# Reshaping a helical minibinder against a nucleotidyl transferase domain

The target was a polymerase nucleotidyl transferase domain-containing protein, possibly just one domain of it.

Target sequence: MKFYLNLVAELNPEKILLFGSRIKGTADENSDIDVIVVSNAFATIPFIERMSLILKMIRFPKHIDFICYSPEEFDRLKNKSSVLMDALENGEVVKL

Starting binder, 72 residues in three helices: SEEEEAEEARLRRLAEREYEETIDFFRETGQLDNAALFRSVYEEELADEGISSRQIRSMVRMVFAQAKLFHQ

Predicted starting complex, target first:
Amino acid sequence: MKFYLNLVAELNPEKILLFGSRIKGTADENSDIDVIVVSNAFATIPFIERMSLILKMIRFPKHIDFICYSPEEFDRLKNKSSVLMDALENGEVVKL
Amino acid sequence: SEEEEAEEARLRRLAEREYEETIDFFRETGQLDNAALFRSVYEEELADEGISSRQIRSMVRMVFAQAKLFHQ
């Protein structure tokens, strides 16, 4: 359940948001958990490599989808993406 | 088990299809460097015995979603 503790240790994220059907309370056991990770660690890493990096760094449940942004990208995109707007409105911010 | 092997095969086929769609997107939008990089990443993940077909598919879907957002 506390899969994000390794994320905090490795990436020192400024923000972690949990969202998706599992967070909204409509989930069953096969539902995915969607996770947004905002960290300066991603500022110098091509977005294509970010998910691969996480998969090698952290062992976590199979049904977790990660979306990784630098803080600058997050700020720029949060008003353009319906997924980000939904996550900010209805998601759960992990207390860091 | 036979069910687990069938599910793995199904997820692998979906990942490959979605990967090709993503590569097509990079090529059609003039992002040839990103297409080459993603091919390298995808092949590396396919060779990694510690990564499941579900995780590979998830990676491909997230790369495509982010590619579309960043391209806007």

The site combined hydrophobic helical residues of the target (F47, I48, M51, L55), a strand running from D65 to Y69, and charged side chains nearby. All structures and outcomes here are model-based predictions, untested by experiment. Each candidate was built on the best design so far, called the working design. Replacements always refer to the binder.

## L37→Y, F38→D and E45→P

In binder helix 2, L37 lay against target P46, I48 and E49, and F38 against I48. E45 hydrogen-bonded to target S52 and formed a salt bridge with K56.

The predicted effect on binding was a large reduction, and the starting design stayed. No reliable pose emerged. Proline may have disrupted the helix, or aspartate placed charge against a hydrophobic side chain.

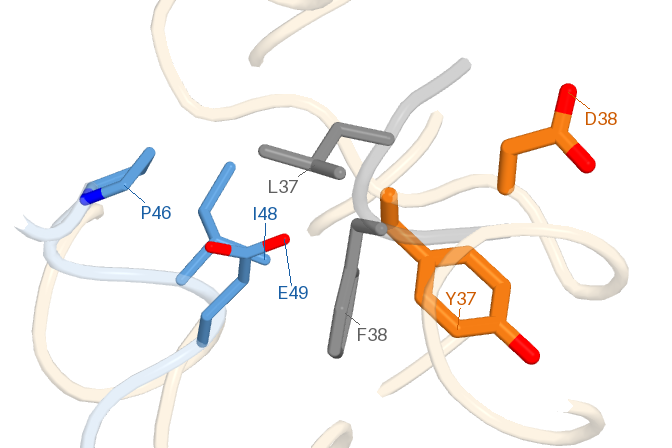
L37→Y and F38→D overlaid on the earlier pose near target P46, I48 and E49, with old side chains gray, new ones orange and target residues blue. These views use one predicted model apiece and draw its polar contacts as dashes; the text goes by what most predictions agree on, which may be fewer bonds.

## Q55→D, Q66→P and F70→E

Along binder helix 3, Q55 touched target L55, while Q66 touched F47 and I67 and hydrogen-bonded to the C68 backbone. F70 rested on target F47, Y69, E73 and L77.

This candidate was predicted to bind far worse, could not be placed confidently and was dropped. Proline, which cannot donate a helical backbone hydrogen bond, was a plausible culprit.

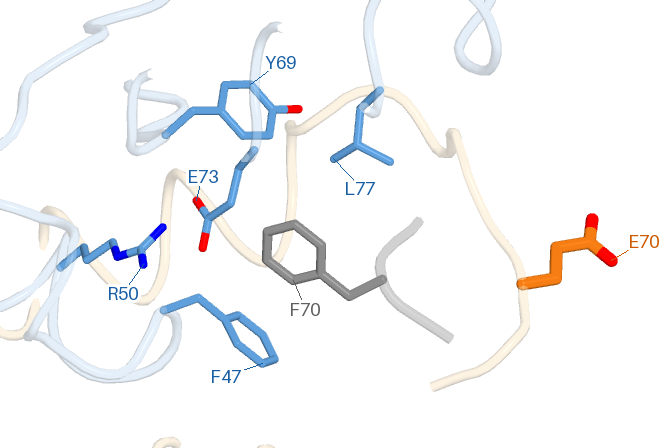
F70→E overlaid on the earlier pose near target F47, Y69, E73 and L77.

## F26→Y, F38→M and M59→R

Binder F26, in helix 1, touched target F47 and I48. F38 also met I48, and M59, in helix 3, met target M51 and S52.

The computed verdict was severe impairment, with no dependable pose, so nothing was kept. Arginine may have been costly to bury beside target M51, though its effect was not isolated.

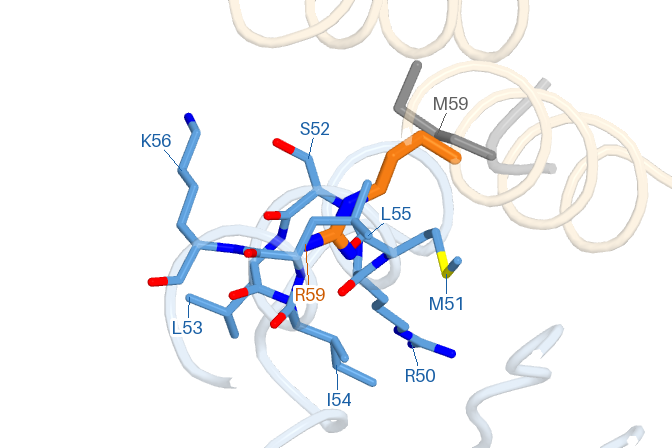
M59→R overlaid on the earlier pose near target M51, S52, L55 and K56.

## Q55→R, R61→D and V63→I

In binder helix 3, Q55 touched target L55, R61 only grazed D32 and D65, and V63 sat against I48.

The candidate came out far behind the working design in the prediction and was discarded. Its placement was too uncertain to explain why. Possibly the new aspartate repelled the target's aspartates, or isoleucine crowded I48.

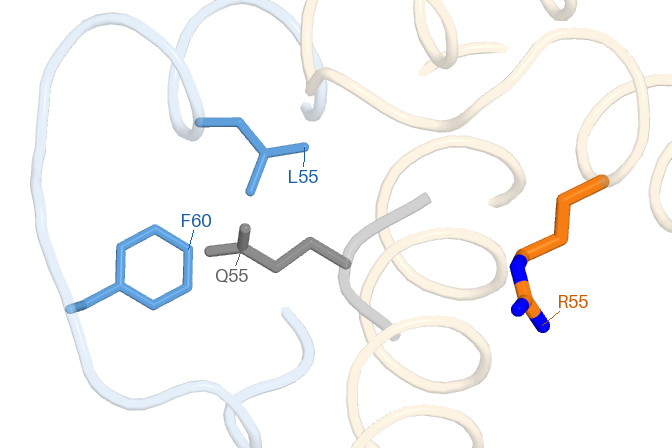
Q55→R overlaid on the earlier pose near target L55 and F60.

## L11→H

Binder L11, in helix 1, made no lasting contact with the target.

The predicted effect was roughly neutral, and leucine stayed. Histidine made no lasting contact either, as expected away from the interface.

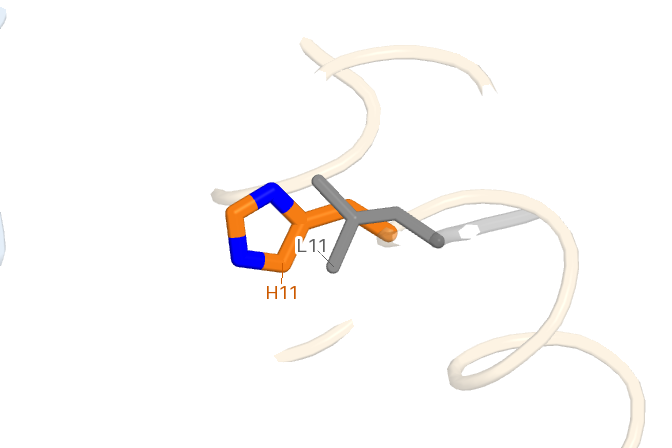
L11→H, with no target residue near enough to draw.

## F26→Y

This replacement added a hydroxyl to the binder ring that touched target F47 and I48.

Relative to the working design, it was predicted to bind worse and was rejected. Tyrosine kept I48 but lost F47, while binder Q66 shifted from target I67 to Y69. The polar hydroxyl may have fitted poorly in these hydrophobic surroundings.

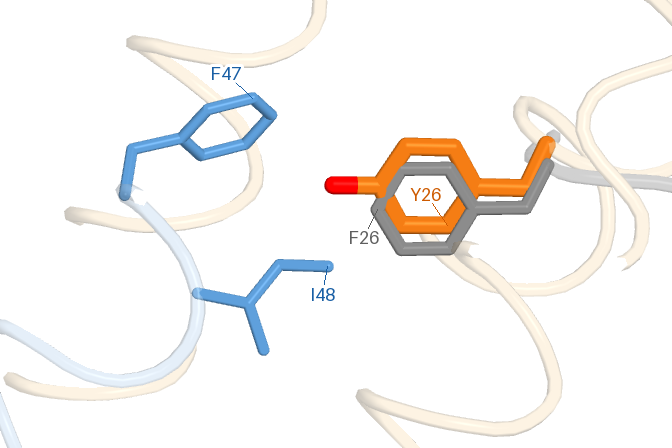
F26→Y beside target F47 and I48.

## E28→D, M62→I and F70→E

Binder E28, in helix 1, had no steady target partner. In helix 3, M62 lay on target F66 and I67, and F70 on F47, Y69, E73 and L77.

The computed verdict was improvement, and this became the working design. D28 remained out of contact. I62 reached target F47, M51, D65 and I67, and E70 formed a salt bridge with R76. Binder F26 let go of target F47, and Q66 of I67 and C68. Compact branched packing and the new charge pair may have outweighed those losses, but neither was tested alone.

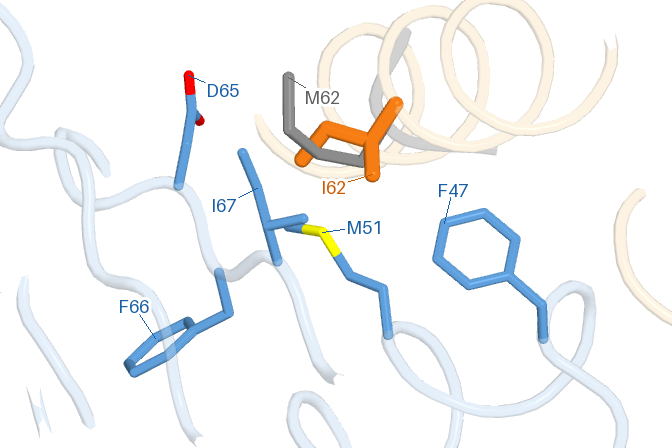
M62→I among target F47, M51, D65, F66 and I67.

## M59→W

In the new working design, binder M59 packed against target M51.

Tryptophan came out ahead in the prediction and was carried forward. It kept M51 and hydrogen-bonded to the target I48 backbone, while binder Q66 gained packing on Y69. The indole probably suited this spot by offering both a broad hydrophobic face and an NH donor.

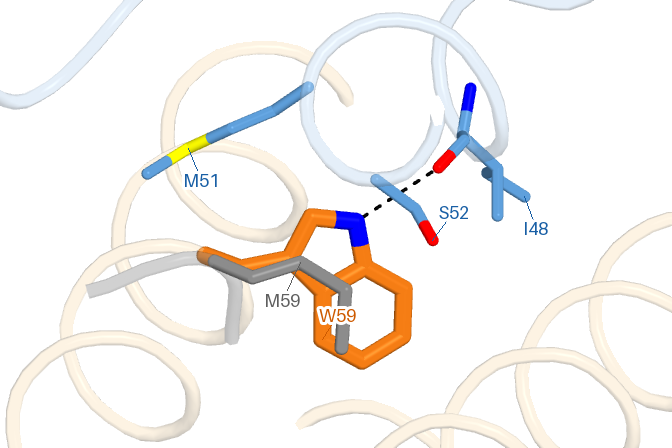
M59→W beside target I48, M51 and S52.

## G50→R, Q55→D and Q66→N

Binder G50, in the loop before helix 3, had no steady contact. Q55 touched target L55, and Q66 touched F47 and Y69, hydrogen-bonding to the latter.

The predicted effect was an improvement, and all three were adopted. Binder R50 lay along target K56 and R59, bonding to the K56 backbone despite the like charge of R59. D55 kept target L55 and hydrogen-bonded to H63, as binder S58 now did too. N66 retained target F47 and the Y69 bond, and E70 gained L77.

The added hydrogen bonds may have helped, though credit could not be divided. With Q55→D and F70→E now both accepted, proline looked more suspect in their earlier combination.

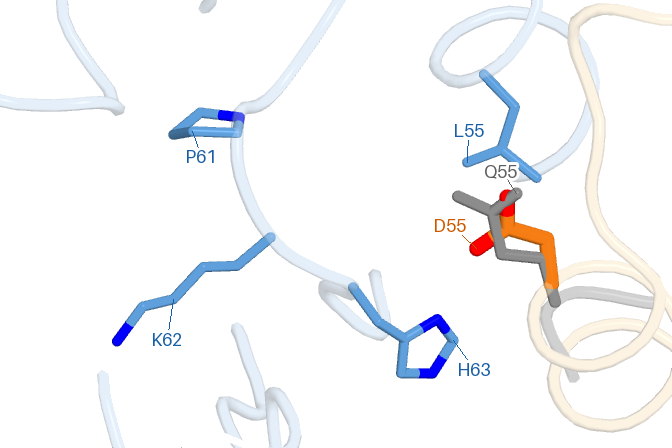
Q55→D near target L55, P61, K62 and H63.

## F26→L, R50→Q and R54→E

Binder F26 touched target I48, R50 engaged K56 and R59, and R54, in helix 3, lay against H63.

The candidate was predicted to bind far worse and was set aside. No trustworthy pose was found, leaving the cause open. A smaller residue at 26 might have loosened the packing around target I48.

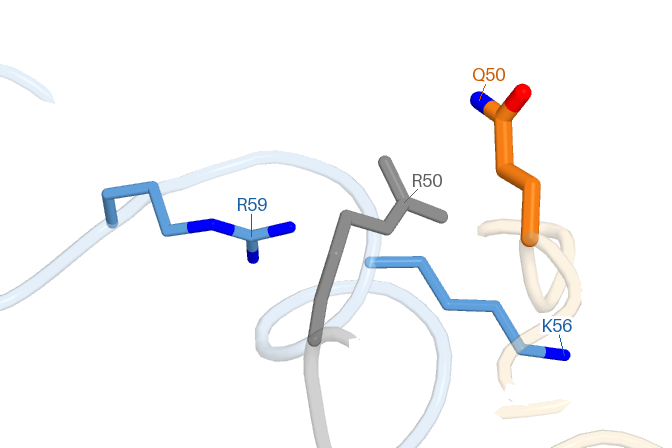
R50→Q overlaid on the earlier pose near target K56 and R59.

## R50→N

Here only binder R50 changed, the loop residue touching target R59 and bonded to the K56 backbone.

The computed verdict was essentially no change, so arginine stayed. Asparagine touched only target R59, and binder E45 gained packing on S52. Relief of charge repulsion may have offset the lost bond, or this position simply mattered little.

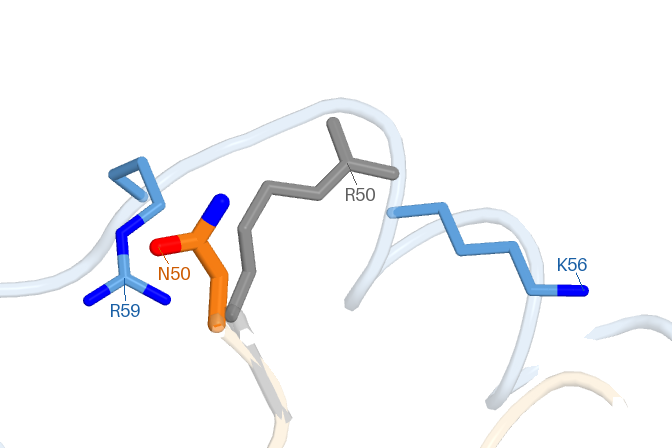
R50→N beside target K56 and R59.

## V63→Y

Binder V63 presented a small branched side chain to target I48.

Tyrosine came out far behind in the prediction and was rejected. It touched target F47 and I48, and new contacts included a salt bridge from binder D48 to target K56. However, binder F26 and N34 lost I48, and L37 lost P46. The bulky ring probably displaced the side chains cradling this part of the target.

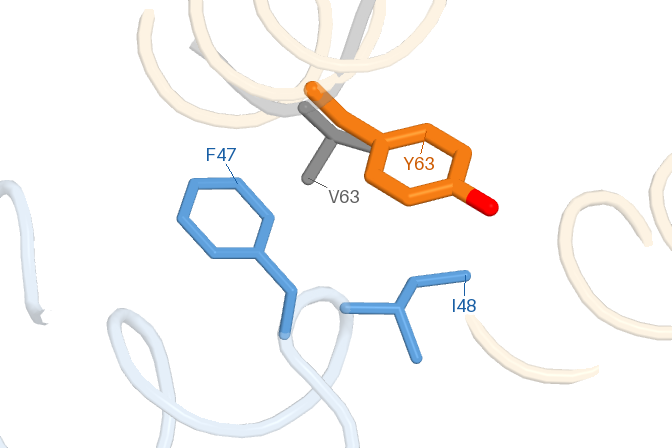
V63→Y beside target F47 and I48.

## R50→N, N66→Q and L69→G

Binder R50 engaged target K56 and R59, N66 met F47 and Y69, and L69, late in helix 3, lay on L77 and S81.

The predicted effect was a reduction, and the candidate was dropped. N50 kept target R59, Q66 kept only F47, and G69 had no steady partner. Binder E70 traded its R76 salt bridge for contact with target Y69. Since R50→N alone was neutral, the cost probably arose in helix 3, where glycine removed packing and may have loosened the backbone.

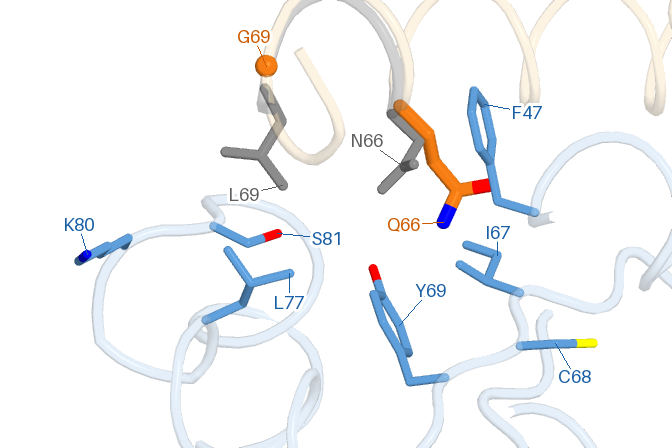
N66→Q and L69→G near target F47, Y69, L77 and S81.

## R50→M, I62→V and V63→S

Binder R50 lay along target K56 and R59. I62 contacted target F47, M51, D65 and I67, and V63 contacted I48.

This candidate was predicted to bind worse and was not kept. M50 touched only target R59, V62 lost D65, and S63 merely brushed F47 and I48. Binder N66 also lost its bond to Y69. Shrinking neighboring side chains may have underfilled the center of the interface.

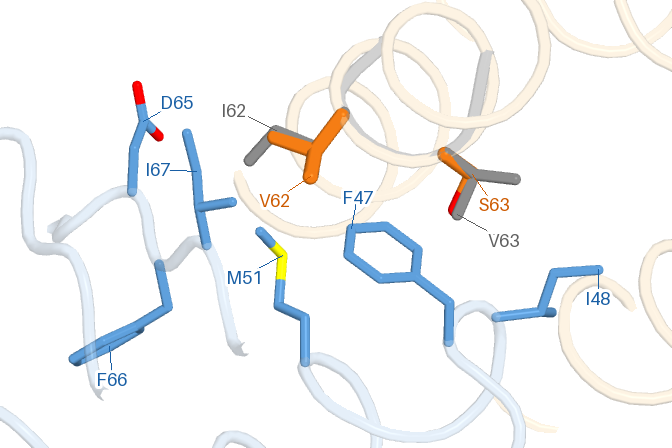
I62→V and V63→S near target F47, I48, M51 and I67.

## L37→I

Binder L37 rested on target P46, I48 and E49.

The computed verdict was about no change, and leucine remained. Isoleucine kept the same partners, while binder W59 gained packing on target I48 and V41 lost it. Either aliphatic shape apparently served.

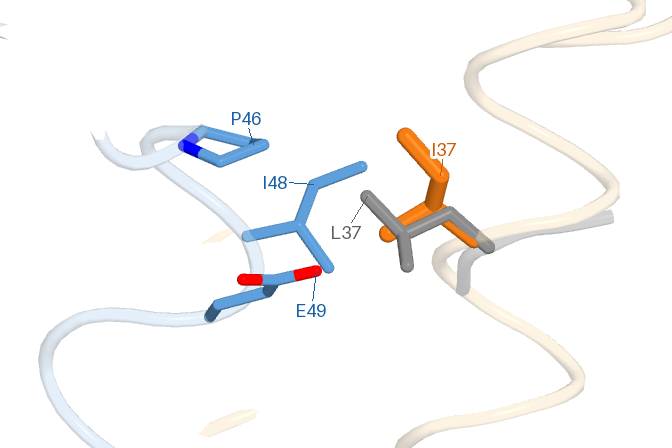
L37→I against target P46, I48 and E49.

## L37→I, R50→E and D55→N

Binder L37 covered target P46, I48 and E49, and R50 engaged K56 and R59. D55 touched target L55 and hydrogen-bonded to H63.

The candidate came out behind in the prediction and was rejected. I37 kept its partners, and E50 touched target R59, which gained a salt bridge from binder D48. N55 bonded instead to target D65 and the K62 backbone, and binder S58 lost H63. With L37→I neutral alone, the lost H63 bonds were a plausible cause, although R50→E could have contributed.

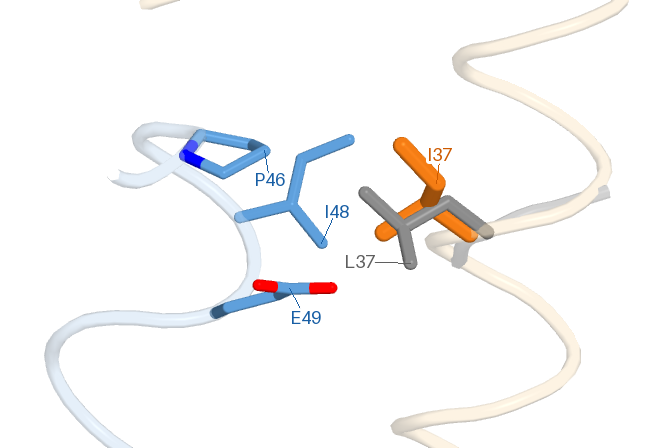
L37→I shown with target P46, I48 and E49.

## The resulting design

The best design overall carried E28→D, G50→R, Q55→D, M59→W, M62→I, Q66→N and F70→E. It was predicted to bind far better than the start, with a confidently modelled interface.

Final sequence: SEEEEAEEARLRRLAEREYEETIDFFRDTGQLDNAALFRSVYEEELADERISSRDIRSWVRIVFANAKLEHQ

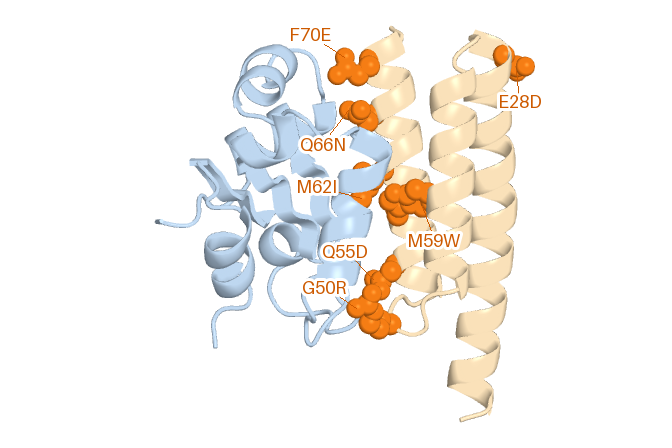
The whole complex, with the target pale blue, the binder pale orange and side chains changed from the start as orange spheres.

## What the target wants from a binder

The predictions favored a snug, largely hydrophobic cradle around target F47, I48 and M51. On the binder, that meant phenylalanine at 26, leucine or isoleucine at 37, valine at 63 and isoleucine at 62, supported by N34, F38 and V41. Tryptophan at 59, combining packing with a backbone hydrogen bond, was the only gain traced to a single replacement.

Around that center, the favored design matched polar partners: binder D55 and S58 with target H63, N66 with Y69, E70 with R76, E44 with K56 and E45 with S52. Binder L69 covered target L77 and S81, and loop position 50 accepted arginine or asparagine. Support for most of these came from grouped replacements or modelled contacts alone.

The predictions argued most directly against tyrosine at binder 26 or 63. Less certainly, they disfavored proline or glycine in the contacting helices, charge at 38 or 59, and shrinking 62 and 63 together.